Side-chain substitutions in a minibinder against a Parcubacteria PIN domain protein

The surface covered by the binder lay across helices and an adjoining loop of a PIN domain-containing protein from the Parcubacteria group. It combined exposed leucine, valine and isoleucine side chains with charged and polar neighbours. The target sequence, which may be a single domain of the protein, was: MSATEKLLKVFLDTSALLSGLNSPLGASGLILSFFKLEKIQIVISQDVIEEAERALKNKFPLLRTALLDFLVSHPVITKKINSTELRRASSLLFTEDAPILAGALKGRVDVLVTLDKKFETMIKNKVKFEVLSPGEFLKKYKSELQS

The starting design was a minibinder of 89 residues: MKKKKKSKKYQREVKKYFKKFFKRFAKLLKRLKKKNPNIDPDTLIIFLNFLIRILISLYKALRKPDEDPEELFKNYFTVLKVIFRFFLD

The predicted pose of the binder on its target:
Amino acid sequence: MSATEKLLKVFLDTSALLSGLNSPLGASGLILSFFKLEKIQIVISQDVIEEAERALKNKFPLLRTALLDFLVSHPVITKKINSTELRRASSLLFTEDAPILAGALKGRVDVLVTLDKKFETMIKNKVKFEVLSPGEFLKKYKSELQS
Amino acid sequence: MKKKKKSKKYQREVKKYFKKFFKRFAKLLKRLKKKNPNIDPDTLIIFLNFLIRILISLYKALRKPDEDPEELFKNYFTVLKVIFRFFLD
């Protein structure tokens, strides 16, 4: 990591993470490759890790290995969202997606990447950070990250 | 290039948290041995590769300035627990 260059901090929700692990050449997969090349910093919460573990349990051995490979590459891991943090996020977004928003707020990220377009639309004008799909992220940042 | 000398307080904290990390790691190994006493060599190599990568990464992180030892060891133990859960279950 360059001492003079600030890396973009990118929060991944569980769906974006799992999509990237399952499809390495897809948009989410390319975002993970930028992380492995130390071009961006990825932030996830312990809640995202637990959700990914439950989704991958004993069903997908190759994806389990990919999750471990991602984790040993040093994403920033925030602690579990507490009730106060959840209530704050819920005041901005009263849906089942409030924990995702809470995680991104706790991580003080530059960008939240999500595959959920409804969630994206509902929060993009309510937060200071960018909210992008994986495809939108690449459209905006791919050229800069590849140079 | 000369590294900035770490304080005695920092060194005591690193030793304290490393000792705690080692104790927790030993407990996880004991559970793995109990649940999977005849782990096949290919699975064991994969498991050891992840363990080695974690230890190398932790060593590099401990050499960086401005690292909080408590948070650092907590984060690495979180990843370690995930690794063990995948090989215990």

All structures and outcomes described here were computed, and none was confirmed by experiment. The starting binder used its second and third helices to cover target Leu68, Leu71 and Val72, with target Glu53, Arg64, Asp69, His74 and Lys79 around that patch. Each mutant was made from the running best, initially the starting design, and compared with it.

The first mutant was Phe50Val + Ser57Gly, both in the binder's second helix. Phe50 had rested against target Thr65, Leu68, Asp69 and Val72, and Ser57 had hydrogen-bonded to target His74. The pair was strongly disfavored by the calculation. No reliable bound arrangement emerged, so new contacts could not be assigned. Valine probably covered too little of the patch, and glycine may have loosened the helix, but the two effects were not separated.

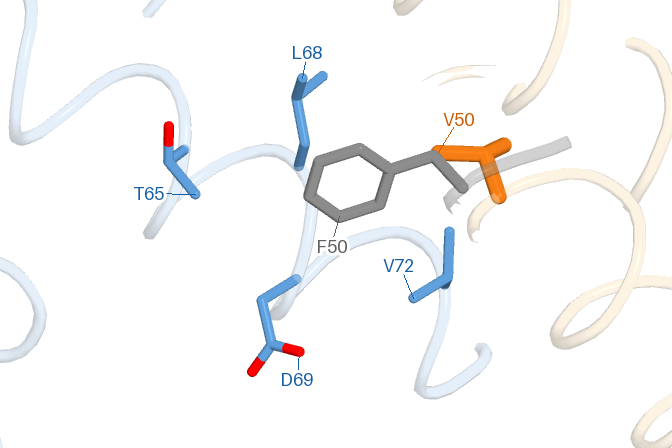
Phe50Val beside target Thr65, Leu68, Asp69 and Val72, with the old side chain in gray, the new one in orange and target residues in blue. In every panel, a dashed line is a polar contact in that particular model; a bond that most other predictions lack is treated as absent in the text.

Val82Gln + Phe87Val altered the third helix, where Val82 had sat against target Glu53, Leu68 and Leu71 and Phe87 had only grazed Leu68. Computed binding went down sharply, and the binder could not be placed with confidence. A polar amide facing two leucines was a plausible cause, although losing the ring at position 87 might also have disturbed the binder's own packing.

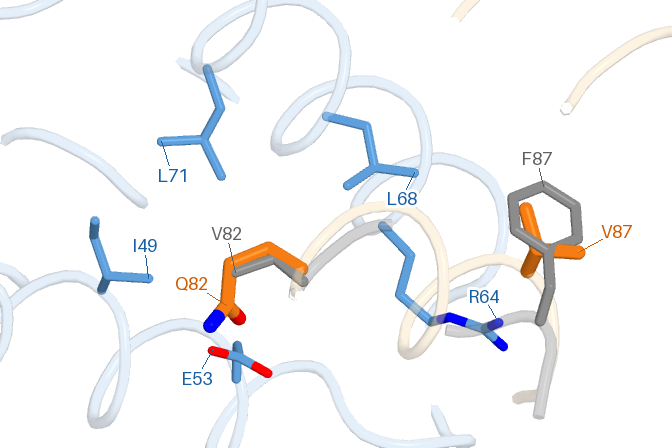
Val82Gln + Phe87Val laid onto the earlier design's pose, with target Ile49, Glu53, Arg64, Leu68 and Leu71.

Ser57Ala + Val79Ile removed the hydroxyl that bonded to target His74 and enlarged a third-helix valine lying on target Leu71. This was predicted to be damaging. Ile79 reached target Ile77 as well as Leu71, while Ala57 merely brushed target Val72, and binder Val82 exchanged target Glu53 for Ile49. The added nonpolar contact may have failed to repay the lost hydrogen bond, or the larger residue may have nudged the helix out of place.

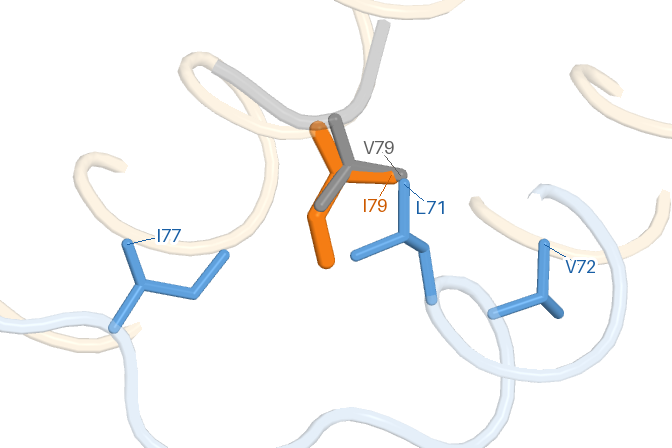
Val79Ile with target Leu71, Val72 and Ile77.

Ser57Thr + Val79Asn changed the same two partners of target His74 and Leu71. The calculation disfavored it heavily and gave no trustworthy complex. Since threonine retained a hydroxyl, suspicion fell mainly on asparagine, a poor helix former and a polar match for leucine, though neither substitution was tested alone.

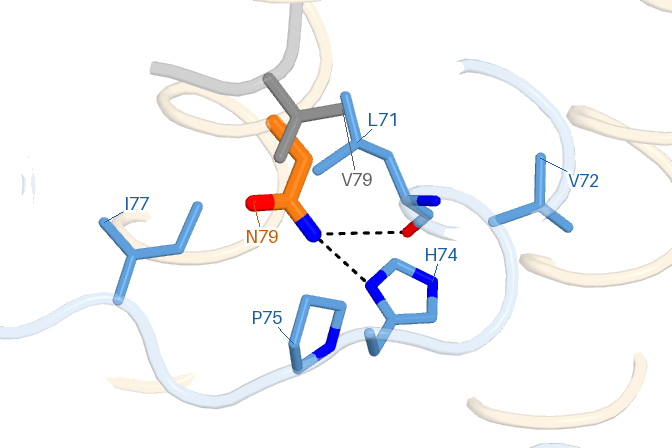
Val79Asn with target Leu71, Val72, His74, Pro75 and Ile77.

Glu71Asp shortened a third-helix side chain that had formed a salt bridge with target Lys79. Computed binding was essentially unchanged, and the substitution was not kept. Asp71 made only marginal contact with the lysine, which suggested that this bridge contributed little, as is common for ion pairs exposed to water.

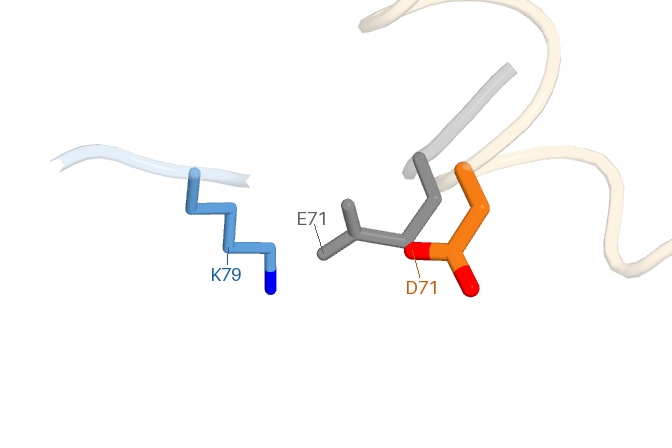
Glu71Asp next to target Lys79.

Asn75Thr replaced a third-helix residue that had just reached target Ile77. The calculation disfavored the change. Thr75 actually lay more fully against Ile77, so the contacts did not explain the result. One possibility was the cost of placing a beta-branched side chain in a helix.

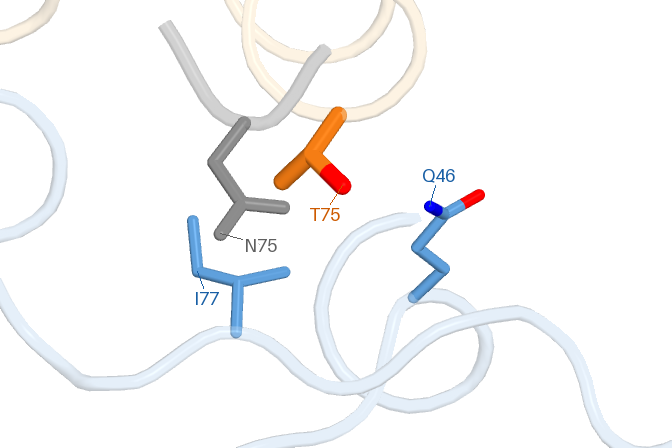
Asn75Thr with target Gln46 and Ile77.

Phe50Asp put a small acid in place of the ring that spanned target Thr65, Leu68, Asp69 and Val72. Computed binding went down. The binder shifted, with Asp50 forming a salt bridge to target Arg64 and still touching Leu68. Some contacts appeared along the third helix, but binder Ser57 lost target His74 and binder Glu71 lost its bridge to target Lys79. The new ion pair apparently offered only partial compensation.

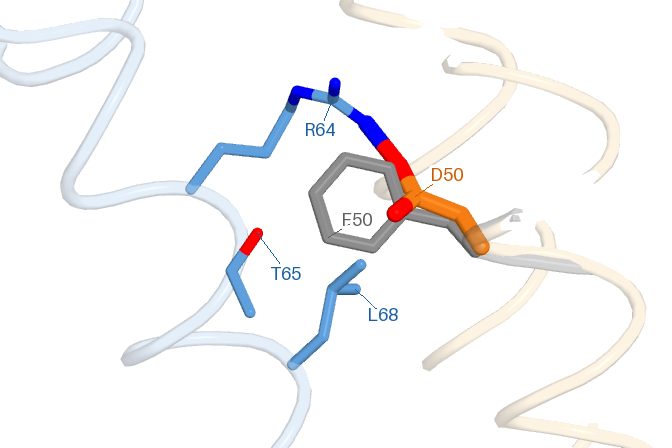
Phe50Asp, with the old binder laid onto the new pose, near target Arg64, Thr65 and Leu68.

Thr78Ile + Phe86Tyr changed two sites in the third helix. Thr78 had skimmed target Gln46 and Ile49, while Phe86 had contacted target Glu53, Arg64, Leu67 and Leu68, with a backbone hydrogen bond to Arg64. The pair was predicted to be advantageous and became the running best. Ile78 settled against target Gln46 and Ile77, and Tyr86 stayed on Arg64 and Leu68 while hydrogen-bonding to target Thr65. Binder Ser57 let go of target His74, and binder Ile83 of target Leu68. Fuller packing at position 78, the new hydroxyl at 86, or both presumably outweighed those losses.

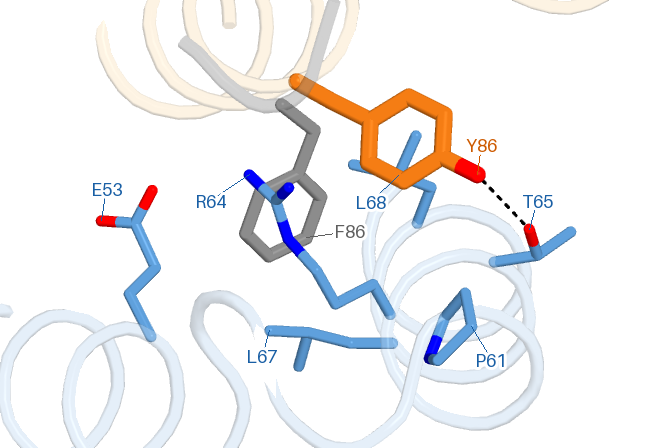
Phe86Tyr among target Glu53, Pro61, Arg64, Thr65, Leu67 and Leu68.

On that background came Arg53Val + Leu72Gln. Binder Arg53, in the second helix, had paired with target Asp69 and leaned on target Val72, while binder Leu72 had lightly touched target His74. The mutant was predicted to be severely damaging, with no dependable placement on the target. Loss of the salt bridge was a likely contributor, although the glutamine could also have weakened the binder's fold.

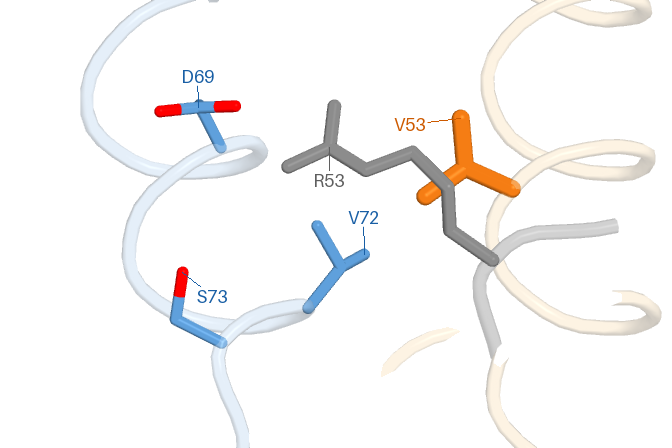
Arg53Val with target Asp69, Val72 and Ser73.

Arg53Ala + Glu71Ala trimmed the same arginine together with a glutamate that by then had no persistent target contact. Computed binding fell steeply. Ala53 still touched target Val72 but could not pair with Asp69, and Ala71 had no regular partner. This pointed to the charge at binder position 53 as something that nonpolar contact alone could not replace.

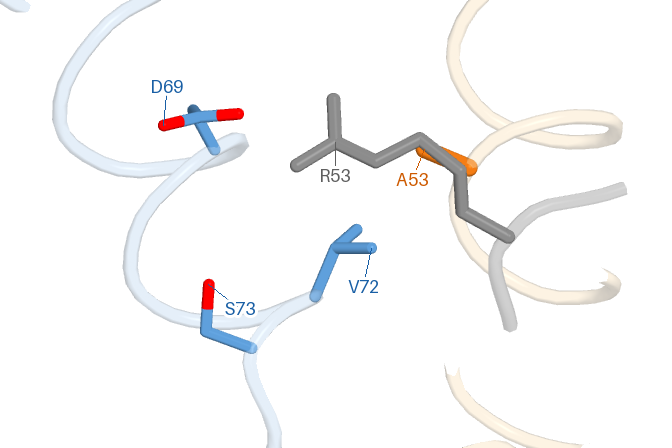
Arg53Ala with target Asp69, Val72 and Ser73.

Arg53Lys + Glu71Gln again replaced the partner of target Asp69 and the unengaged glutamate. It was predicted to be tolerated, with no real gain, and was not carried forward. Lys53 preserved both the salt bridge and the contact with target Val72, while Gln71 grazed target Lys79. Set beside the alanine pair, this suggested that either long, positively charged side chain could serve.

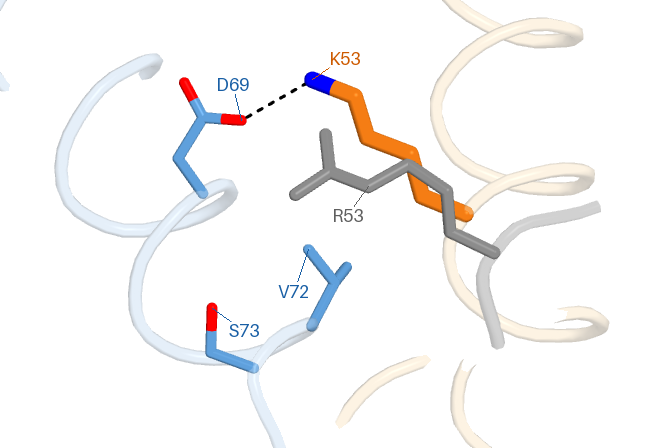
Arg53Lys with target Asp69, Val72 and Ser73.

Ile78His + Phe87His exchanged the isoleucine lying on target Gln46 and Ile77 and the phenylalanine at the fringe of target Leu68. The calculation strongly disfavored the pair. His78 hydrogen-bonded to Gln46 and the backbone of Ile77, while His87 had no lasting contact. The binder moved and gained other polar links, including one from its Lys60 to target Glu38, but its Phe50, Arg53 and Ile54 lost target Leu68, Asp69 and Val72, respectively. The new bonds seemed a poor trade for those central contacts.

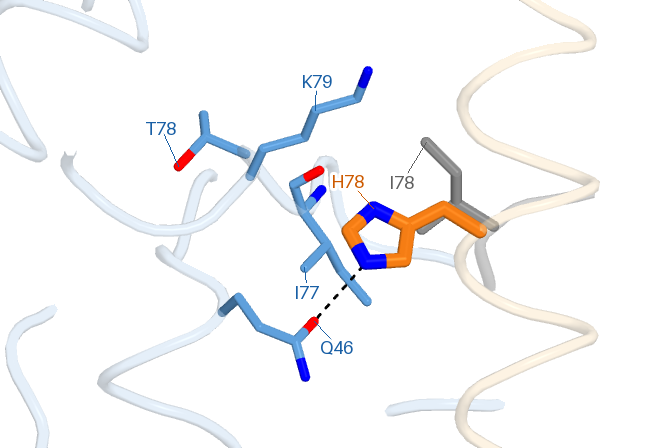
Ile78His, with the old binder laid onto the new pose, near target Gln46, Ile77, Thr78 and Lys79.

Arg53Tyr + Leu72Val replaced the arginine on target Asp69 and Val72 and the leucine near target His74. A large drop in computed binding followed. Neither new residue held a steady contact, and binder Ile54 also came away from target Val72. Bulk without positive charge appeared insufficient at position 53, with the caveat that position 72 changed too.

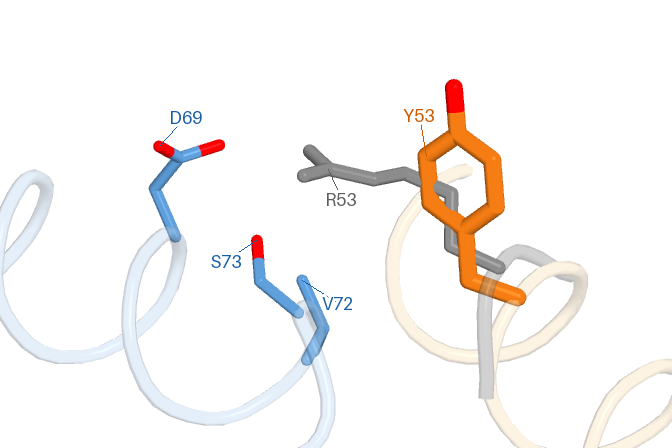
Arg53Tyr with target Asp69, Val72 and Ser73.

Phe50Thr removed the ring that, in the running best, covered target Leu68, Asp69 and Val72. This single substitution was predicted to be highly damaging and left the bound position uncertain. Threonine probably offered too little nonpolar surface and, unlike aspartate, had no charge with which to engage target Arg64.

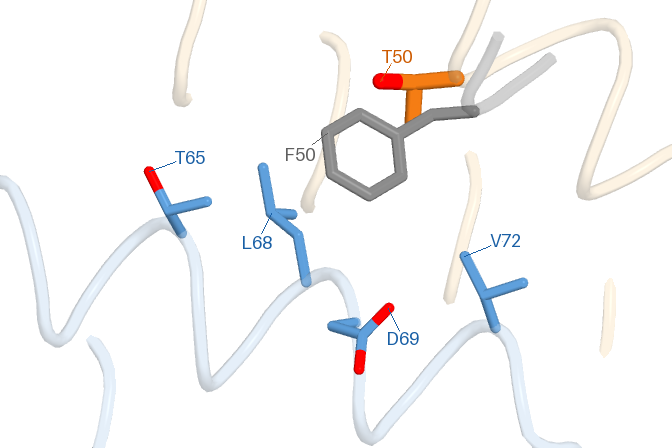
Phe50Thr with target Thr65, Leu68, Asp69 and Val72.

Arg85Phe + Asp89Asn neutralized two charges near the binder's C terminus. Arg85 had formed a salt bridge with target Glu53, and Asp89, just beyond the third helix, another with target Arg64. Computed binding went far down. Phe85 made only glancing contact with target Glu53 and Lys57, as did Asn89 with Lys57. At least one of the two bridges probably helped anchor this end of the helix.

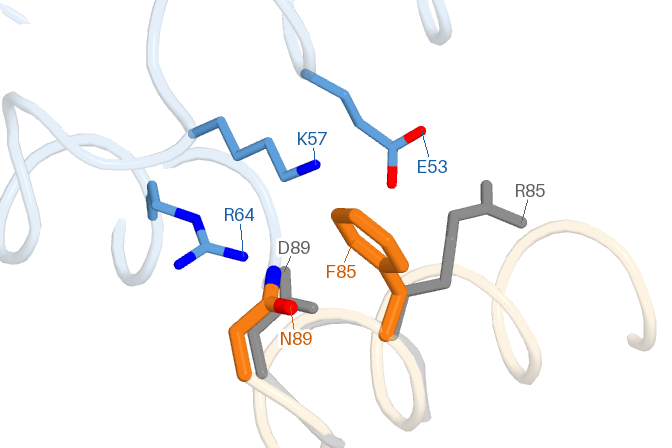
Arg85Phe + Asp89Asn with target Glu53, Lys57 and Arg64.

Ile54Leu + Lys74Arg changed a second-helix residue resting on target Val72 and a third-helix lysine close to the like charge of target Lys79. The calculation favored the mutant, and both substitutions entered the running best. Leu54 remained on Val72, and Arg74 lay against Lys79. Leucine may have suited the helix better, and arginine's more dispersed charge may have been easier to accommodate beside a lysine, but neither could be credited alone.

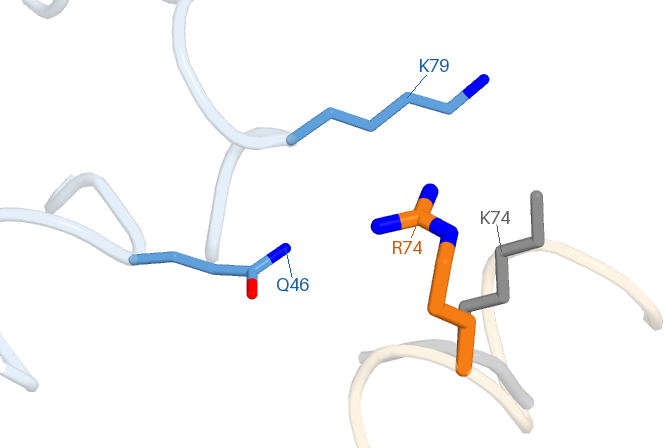
Lys74Arg with target Gln46 and Lys79.

Pro65Gly altered a binder loop residue with no consistent target contact. Computed binding went up, making this the running best. Gly65 also stayed clear of the target, but nearby binder Glu67 gained a hydrogen bond to target His74. Replacing the rigid proline plausibly freed the loop to bring that glutamate within reach.

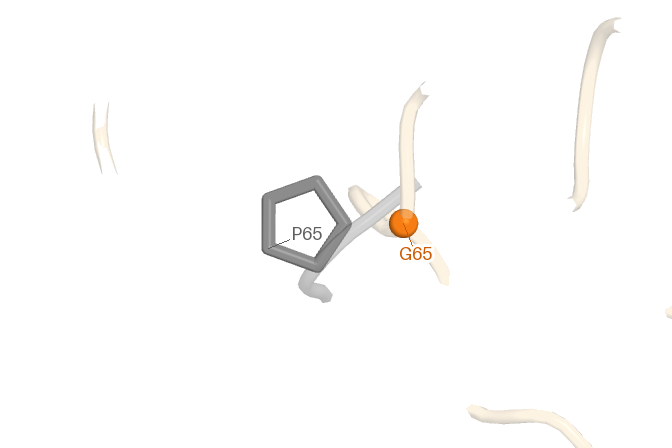
Pro65Gly, with no target residue close enough to be drawn.

Phe50Asn + Glu67Arg replaced the ring then lying on target Thr65, Leu68 and Asp69, along with the glutamate bonded to target His74. The combination was predicted to be very damaging. Asn50 retained only Leu68, and Arg67 skimmed target His74, Pro75 and Val76. Hydrogen bonds also vanished from binder Arg74 to the target Ile77 backbone, binder Tyr76 to target His74, and binder Tyr86 to target Thr65. The result fitted the earlier losses of Phe50, although the charge reversal may have shared responsibility.

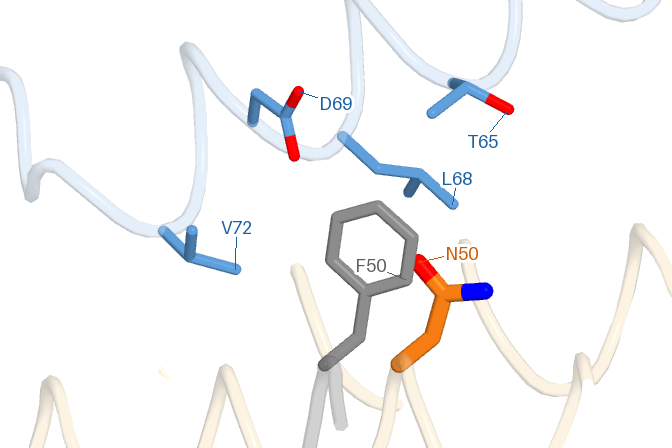
Phe50Asn with target Thr65, Leu68, Asp69 and Val72.

The best design overall carried Ile54Leu + Pro65Gly + Lys74Arg + Thr78Ile + Phe86Tyr. It was strongly favored over the start by the calculation, and its interface was predicted with confidence. Its sequence was: MKKKKKSKKYQREVKKYFKKFFKRFAKLLKRLKKKNPNIDPDTLIIFLNFLIRLLISLYKALRKGDEDPEELFRNYFIVLKVIFRYFLD

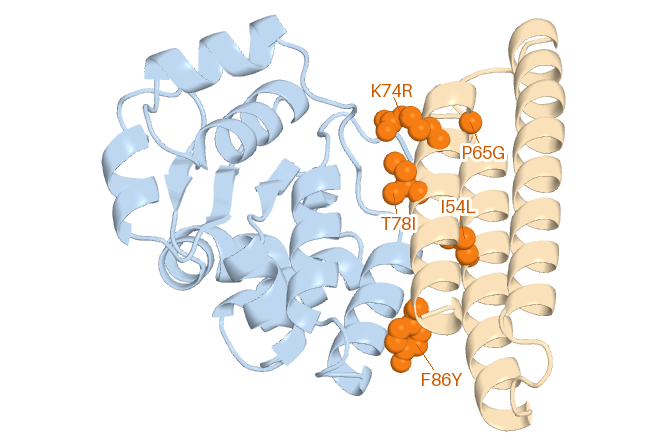
The whole final complex, with the target in pale blue, the binder in pale orange and the side chains that differ from the start as orange spheres.

Taken together, the predictions favored a binder that covered target Leu68, Leu71 and Val72 with nonpolar side chains: a large ring at binder position 50, leucine at 54 and valines at 79 and 82. Isoleucine at 78, facing target Gln46 and Ile77, and tyrosine at 86, bonded to target Thr65, were favored as a pair, as were Leu54 and Arg74. Around this centre, the preferred designs matched the target's charges, with arginine or lysine at binder position 53 for target Asp69, binder Arg85 for target Glu53 and binder Asp89 for target Arg64. Target His74 was held by binder Tyr76 and Glu67, the latter apparently helped by glycine at 65.

The predictions argued against small or polar residues at binder position 50 and against threonine at 75. On the evidence of paired substitutions, they also disfavored polar residues at 79 and 82, histidines at 78 and 87, an uncharged residue at 53, and neutralizing 85 and 89 together. Added contacts at the edge did not raise computed binding when they came at the expense of the central packing.